# Design review of a minibinder against a Neisseriaceae Ner protein

Target, a Ner winged helix-turn-helix DNA-binding domain-containing protein: MNSEKIYQELNKRGYNASIIAEAINVLPQSVAVVIRTGKGSKRIATAISAAMDKKLEDVFPFYREKANKKAHTQQRATSLKEKISRLEAA

Starting design, a 92-residue minibinder: SKEEFIRLYREKKEELKRLREELLRQIGDPEDRRILNNIFDEALEDIDVMIEFVRENGDEETLRIFRGAVLSMPSQVRSLMARIRRRKAARQ

Computed backbone of the complex, before any changes:
Amino acid sequence: MNSEKIYQELNKRGYNASIIAEAINVLPQSVAVVIRTGKGSKRIATAISAAMDKKLEDVFPFYREKANKKAHTQQRATSLKEKISRLEAA
Amino acid sequence: SKEEFIRLYREKKEELKRLREELLRQIGDPEDRRILNNIFDEALEDIDVMIEFVRENGDEETLRIFRGAVLSMPSQVRSLMARIRRRKAARQ
Repeated sequence: MNSEKIYQELNKRGYNASIIAEAINVLPQSVAVVIRTGKGSKRIATAISAAMDKKLEDVFPFYREKANKKAHTQQRATSLKEKISRLEAA
Repeated sequence: SKEEFIRLYREKKEELKRLREELLRQIGDPEDRRILNNIFDEALEDIDVMIEFVRENGDEETLRIFRGAVLSMPSQVRSLMARIRRRKAARQ
């Protein structure tokens, strides 16, 4: 989701960077950087997404990509464990 | 320019490190110290994220916005700390 849309959705709900910063004790600039870049602190990205009533990965695709990579790694690790178990059982 | 922003980043990173040490000497409460360290850790990460972003997306507007953000960090940290101290005083 782009920065302009994020600010619009926040403003509709009575939020802004300063309010989010106050709620979680961070700098307003830190909130603005996360909105501008779509990256950075997961804690801040989560707070922004919560303020918009949306999922983290829906607002910030960067975190969807990280979740997919983690799922892939876990799937490959499980597959390898099964191969190891078959060899050990023989 | 990107080079000018990177130079500013290095200067402010050192300023922020000194400010963190100054403020930690004034604060004994473990929760407040944790909050302060988190603020600084995130501020330093923000600078790294801004540098990465401008290497790929270094338009003039982005550089102007990020320069302003970095320049204001020390004063904003002091302001946030003052608010935290006021909130604690009000709870008593």

The binder's second and third helices lie across target residues Glu22 to Ile44. The site offers nonpolar surface at Val26 and Leu27 in a loop and at Val33 in the following helix, which also carries Gln29, Ser30, Arg36 and Thr37. A second target loop, including Lys39, Gly40 and Ser41, leads on to Arg43.

All structures and outcomes here are computed, so the verdicts reflect predictions and not measured affinities. Each design is compared with the reference, the best design so far, beginning with the starting sequence.

Design 1. Leu80→Trp is predicted to be harmless. In the binder's third helix, leucine rests against target Val26 and Leu27, whereas tryptophan finds no lasting partner. Binder Met73 now meets target Leu27, which may offset the loss.

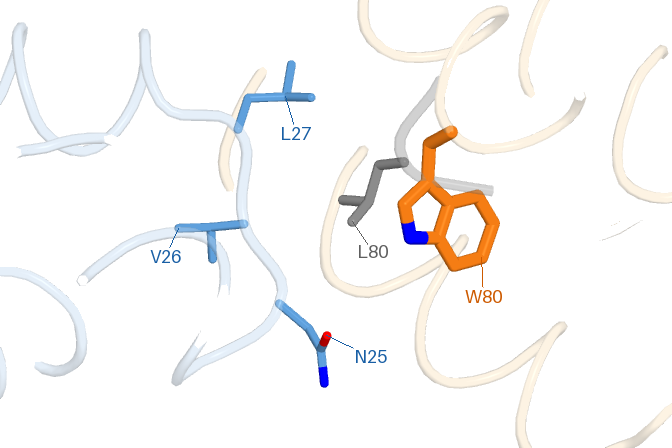
Leu80→Trp, with the old side chain in gray, the new one in orange, and target Asn25, Val26 and Leu27 in blue. In every panel, a dashed line is a polar contact in that particular model; some don't hold up in repeat predictions, and the text doesn't count them.

Design 2. Phe66→Trp, also in the third helix, is predicted to be neutral. Both rings lie against target Arg36 and Thr37, suggesting that either aromatic can cover the nonpolar parts of those side chains.

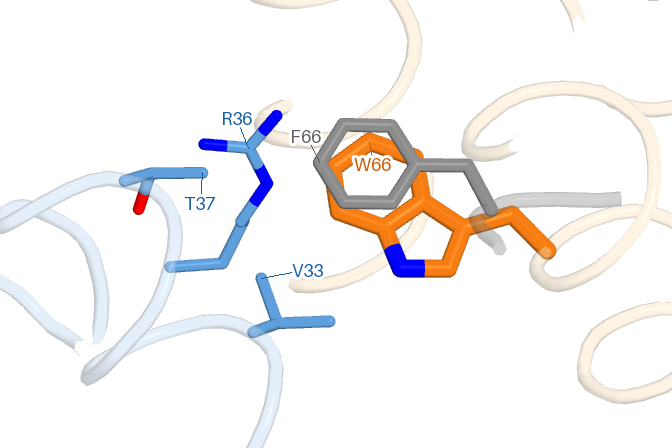
Phe66→Trp beside target Val33, Arg36 and Thr37.

Design 3. For Glu42→Ser, in the second helix, the prediction is a harmless change. Glutamate forms a hydrogen bond with target Ser41, makes a salt bridge with Arg43 and touches Ile44, while serine only grazes Val26, Ser41 and Ile44. The contacts do not explain why this loss is tolerated.

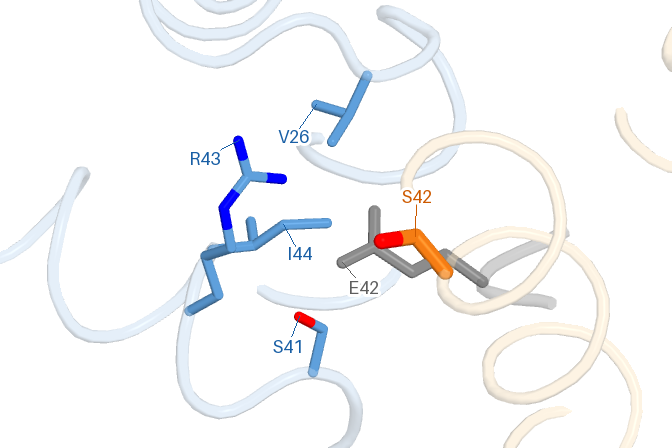
Glu42→Ser with target Val26, Ser41, Arg43 and Ile44.

Design 4. The charge reversal Arg87→Glu is predicted to do no harm. Late in the third helix, arginine pairs with target Glu22 and hydrogen-bonds to Asn25. Glutamate gives up both and puts like charges close together, a mismatch that water may screen at this edge of the site.

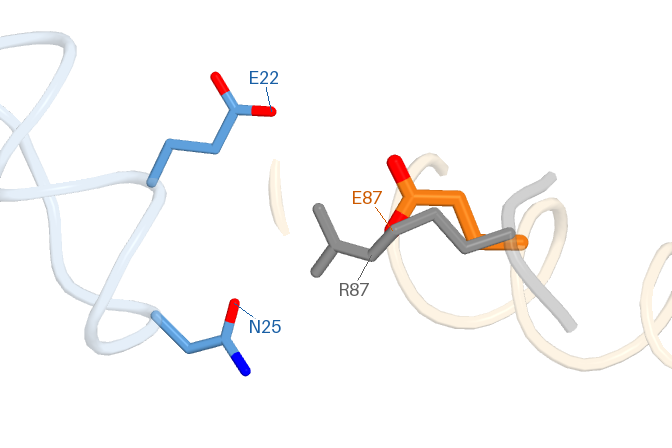
Arg87→Glu near target Glu22 and Asn25.

Design 5. Glu52→Leu comes out as harmless in the prediction. The second helix loses a salt bridge to target Lys39, and leucine makes no consistent contact in its place, so that charge pair appears dispensable.

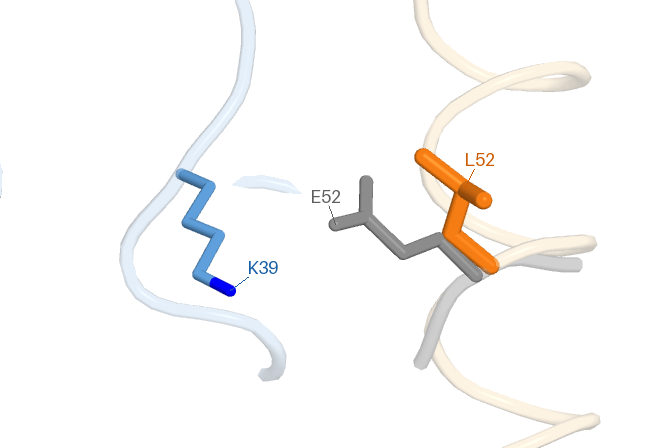
Glu52→Leu and target Lys39.

Design 6. Ile39→Lys is predicted to be harmful. Isoleucine, in the second helix, sits against target Leu27, and with lysine the complex cannot be placed reliably. A charge probably suits this nonpolar spot poorly, though there are no dependable new contacts to confirm it.

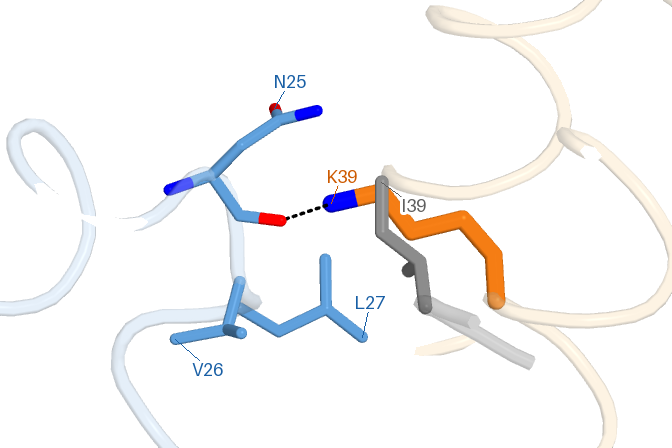
Ile39→Lys beside target Asn25, Val26 and Leu27.

Design 7. With Val49→Asp, the predicted effect is harmful. Valine on the second helix touches target Thr37, but the aspartate design has no trustworthy binding arrangement. The cost of stripping water from a carboxylate at the interface is a plausible cause.

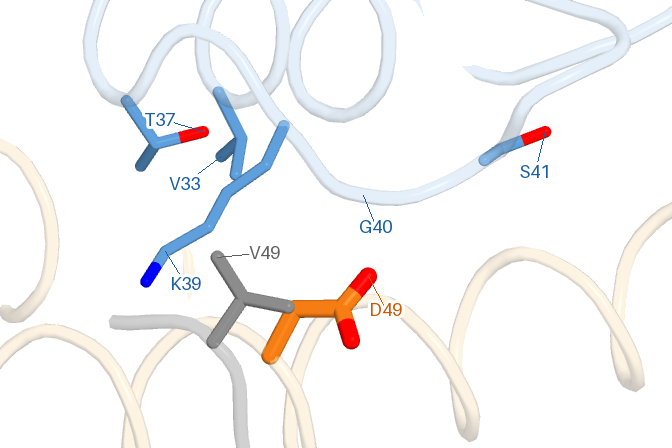
Val49→Asp with target Val33, Thr37, Lys39, Gly40 and Ser41.

Design 8. Leu80→Glu is expected to be harmful. An acid replaces the leucine that covers target Val26 and Leu27, and the binder's placement becomes uncertain. Since tryptophan is tolerated without those contacts, the added charge is a likelier cause than the lost packing.

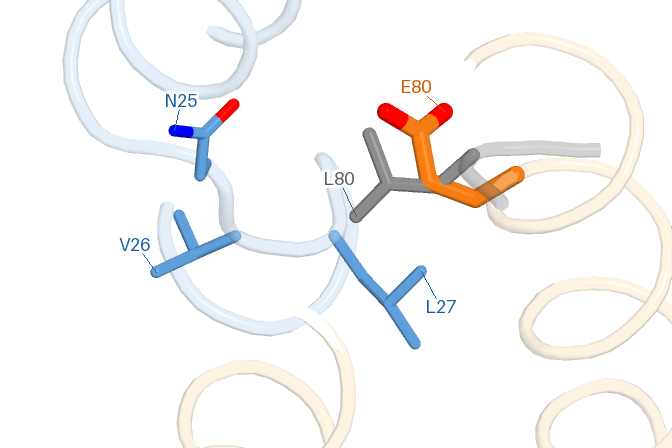
Leu80→Glu near target Asn25, Val26 and Leu27.

Design 9. Ile65→Leu, in the third helix, is predicted to be harmless. Isoleucine only brushes target Arg36, while leucine settles against it. The different branching gives fuller contact without an evident benefit.

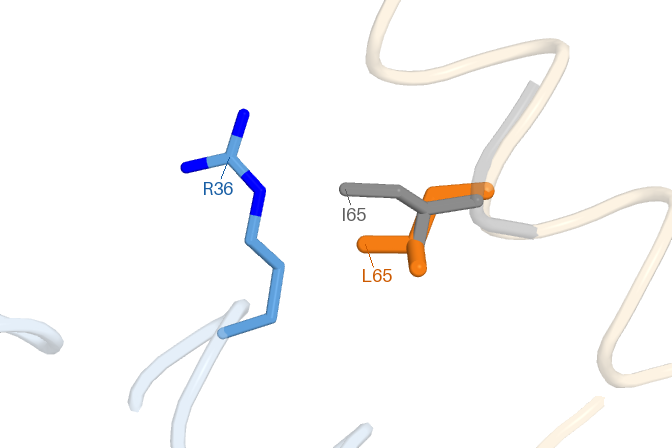
Ile65→Leu beside target Arg36.

Design 10. Val49→Thr is neutral in the prediction. Threonine keeps valine's contact with target Thr37 and also reaches Lys39 and Gly40. It is uncharged and shaped much like valine, which may be why it is accepted where aspartate is not.

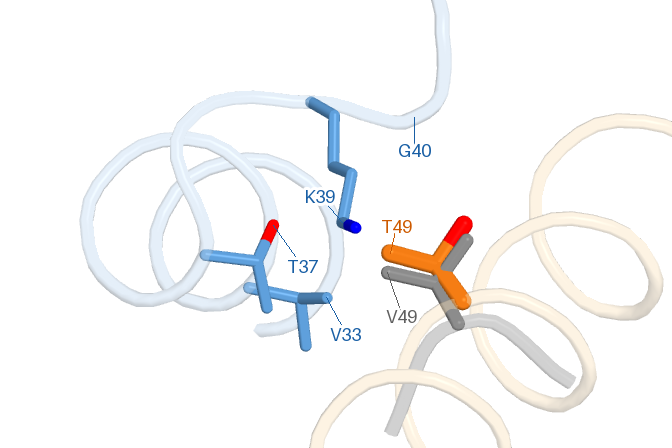
Val49→Thr with target Val33, Thr37, Lys39 and Gly40.

Design 11. Asn38→Gln is predicted to be helpful, and this design becomes the reference. Asparagine in the second helix has no stable target partner, but glutamine lies against target Arg43. Its extra methylene probably supplies the reach, and the gain comes even though binder Ile39 loses touch with target Leu27.

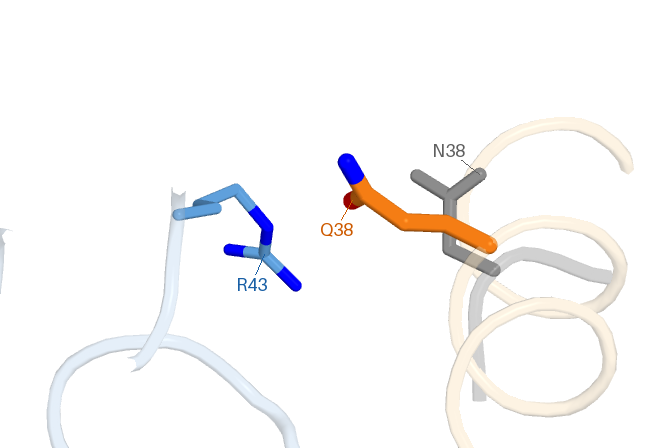
Asn38→Gln and target Arg43.

Design 12. Gln76→Ser is helpful by prediction and joins Gln38 in the reference. On the third helix, glutamine simply leans on target Gln29, whereas serine forms a hydrogen bond with it. The shorter side chain may place its polar group better. Binder Ile39 also regains target Leu27.

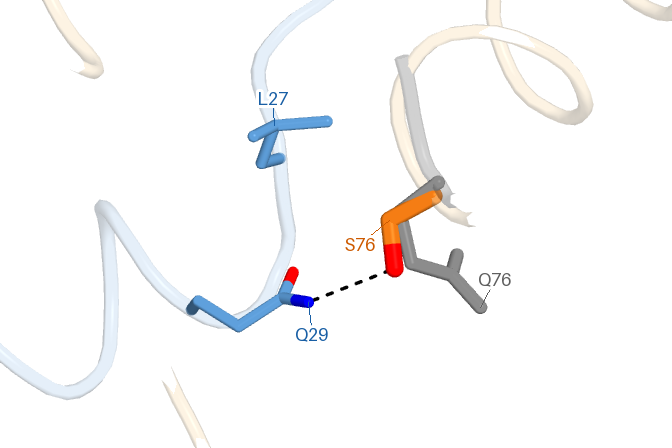
Gln76→Ser near target Leu27 and Gln29.

Design 13. Glu42→Asp is predicted to be harmful, so glutamate stays. Aspartate retains the hydrogen bond to target Ser41 and the salt bridge to Arg43, and adds contact with Ile44. These contacts do not account for the result, and shortness alone is a weak explanation because serine is tolerated in the starting background.

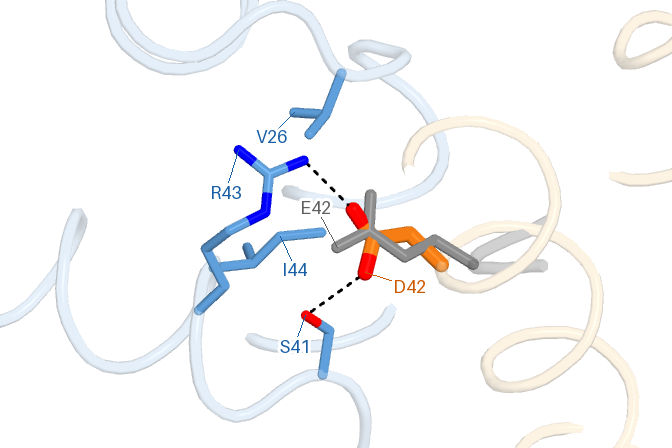
Glu42→Asp with target Val26, Ser41, Arg43 and Ile44.

Design 14. Asp46→Ala is predicted to be helpful by a large margin and is carried forward with Gln38 and Ser76. Both residues face target Ser30 and Val33 from the second helix, though only aspartate hydrogen-bonds to Ser30. Removing a charge beside the nonpolar Val33 probably outweighs losing that bond. Nearby, binder Glu42 gains contact with target Val26 and binder Glu45 bonds to the backbone of target Ser41, while binder Gln38 loses a hydrogen bond to target Arg43.

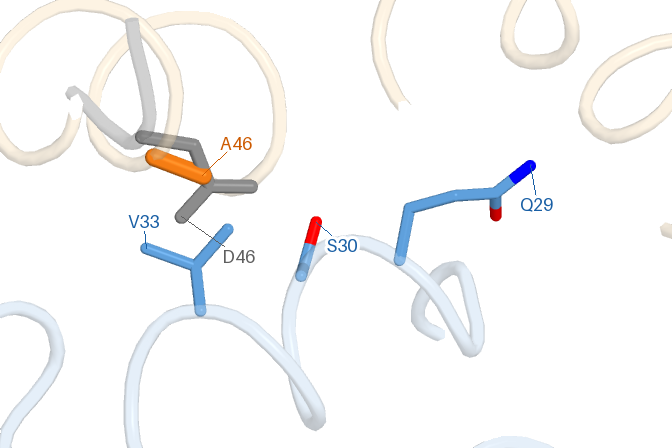
Asp46→Ala beside target Gln29, Ser30 and Val33.

Design 15. Ala69→Leu is expected to be harmless. Leucine keeps this third-helix position against target Gln29 and extends to Ala32. There seems to be room for the bulk, but contacts elsewhere are both gained and lost, and the reference is unchanged.

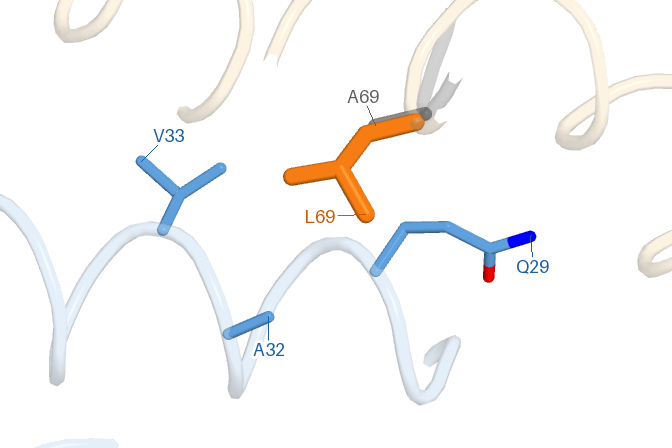
Ala69→Leu with target Gln29, Ala32 and Val33.

Design 16. For Gln38→Tyr, the predicted effect is neutral. Tyrosine still rests on target Arg43, adds a hydrogen bond to it and touches Val26. The extra contacts bring no clear advantage, so reaching Arg43 may be what matters.

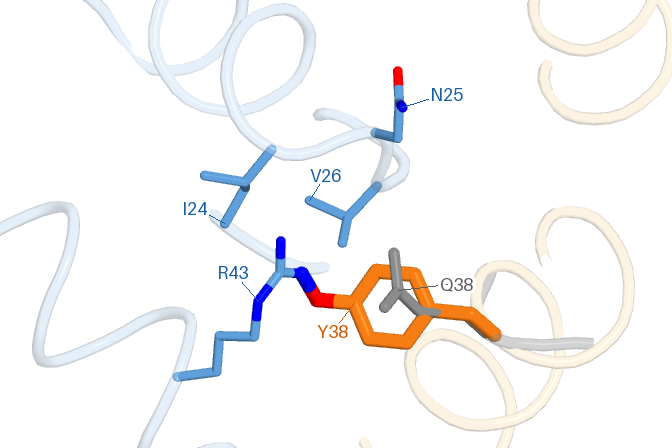
Gln38→Tyr near target Ile24, Asn25, Val26 and Arg43.

Design 17. Ser72→Gly is predicted to be harmless. Serine in the third helix hydrogen-bonds to target Gln29, and glycine does so through its backbone, which may make the side chain unnecessary.

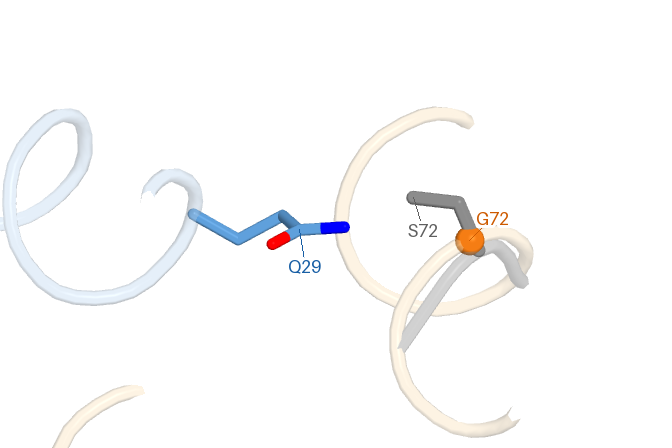
Ser72→Gly and target Gln29.

Design 18. Asp59→His, in a binder loop, is computed to be harmless. Aspartate only skims target Arg36, and histidine has no persistent contact. Hydrogen bonds from binder Thr62 to target Arg36 and from binder Glu45 to target Ser41 also disappear at no apparent cost.

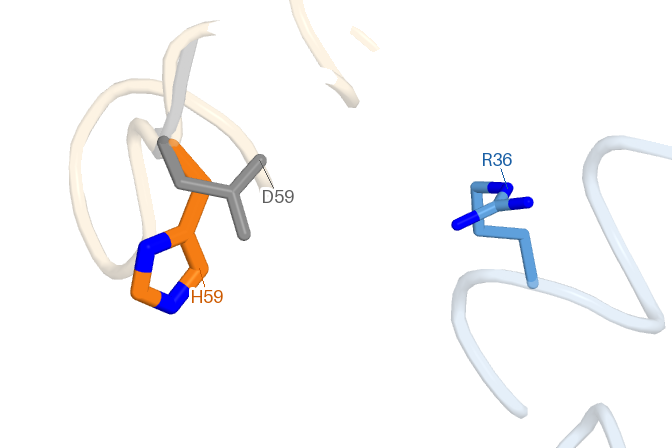
Asp59→His beside target Arg36.

Design 19. Ala46→Ile is predicted to be harmful. Isoleucine still meets target Ser30 and Val33, but its neighbors shift. Binder Ile39 and Val49 lose target Leu27 and Val33, which binder Leu80 and Phe66 respectively pick up, and binder Glu45 loses its bond to the target Ser41 backbone. The branched side chain may be too bulky for the close fit that alanine allows.

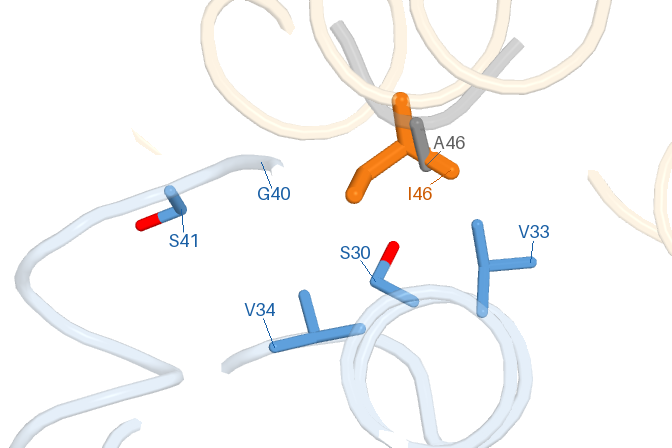
Ala46→Ile with target Ser30, Val33, Val34, Gly40 and Ser41.

The best design overall is design 14, Asn38→Gln/Asp46→Ala/Gln76→Ser. It is predicted to be far better than the start, and its interface is modelled with confidence.

Final sequence: SKEEFIRLYREKKEELKRLREELLRQIGDPEDRRILNQIFDEALEAIDVMIEFVRENGDEETLRIFRGAVLSMPSSVRSLMARIRRRKAARQ

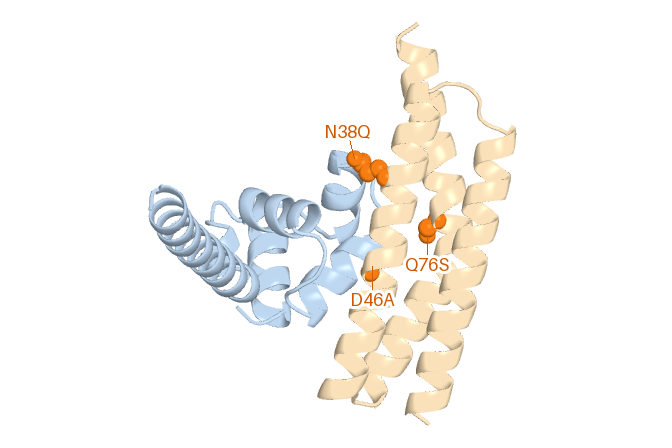
The whole final complex, with the target in pale blue, the binder in pale orange, and the side chains from Asn38→Gln/Asp46→Ala/Gln76→Ser as orange spheres.

Against this target, the predictions most strongly favor a small, uncharged side chain at binder position 46, facing target Ser30 and Val33. They also favor serine at binder position 76, hydrogen-bonded to target Gln29, and a residue at position 38 long enough to reach target Arg43, either glutamine or tyrosine.

Nonpolar packing surrounds these positions. Binder Ile39, Met73, Val77 and Leu80 cover the target's Val26 and Leu27 loop, while binder Val49, Met50, Phe53 and Phe66 cover the stretch from target Val33 to Thr37. Threonine is acceptable at binder position 49, as is tryptophan at 66 or 80. The salt bridges from binder positions 42, 52 and 87 each appear dispensable in the starting design.

The predictions argue against lysine at binder position 39, aspartate at 46 or 49, and glutamate at 80, all of which bring charge to packed surface. They also favor keeping glutamate over aspartate at 42 and avoiding the bulk of isoleucine at 46.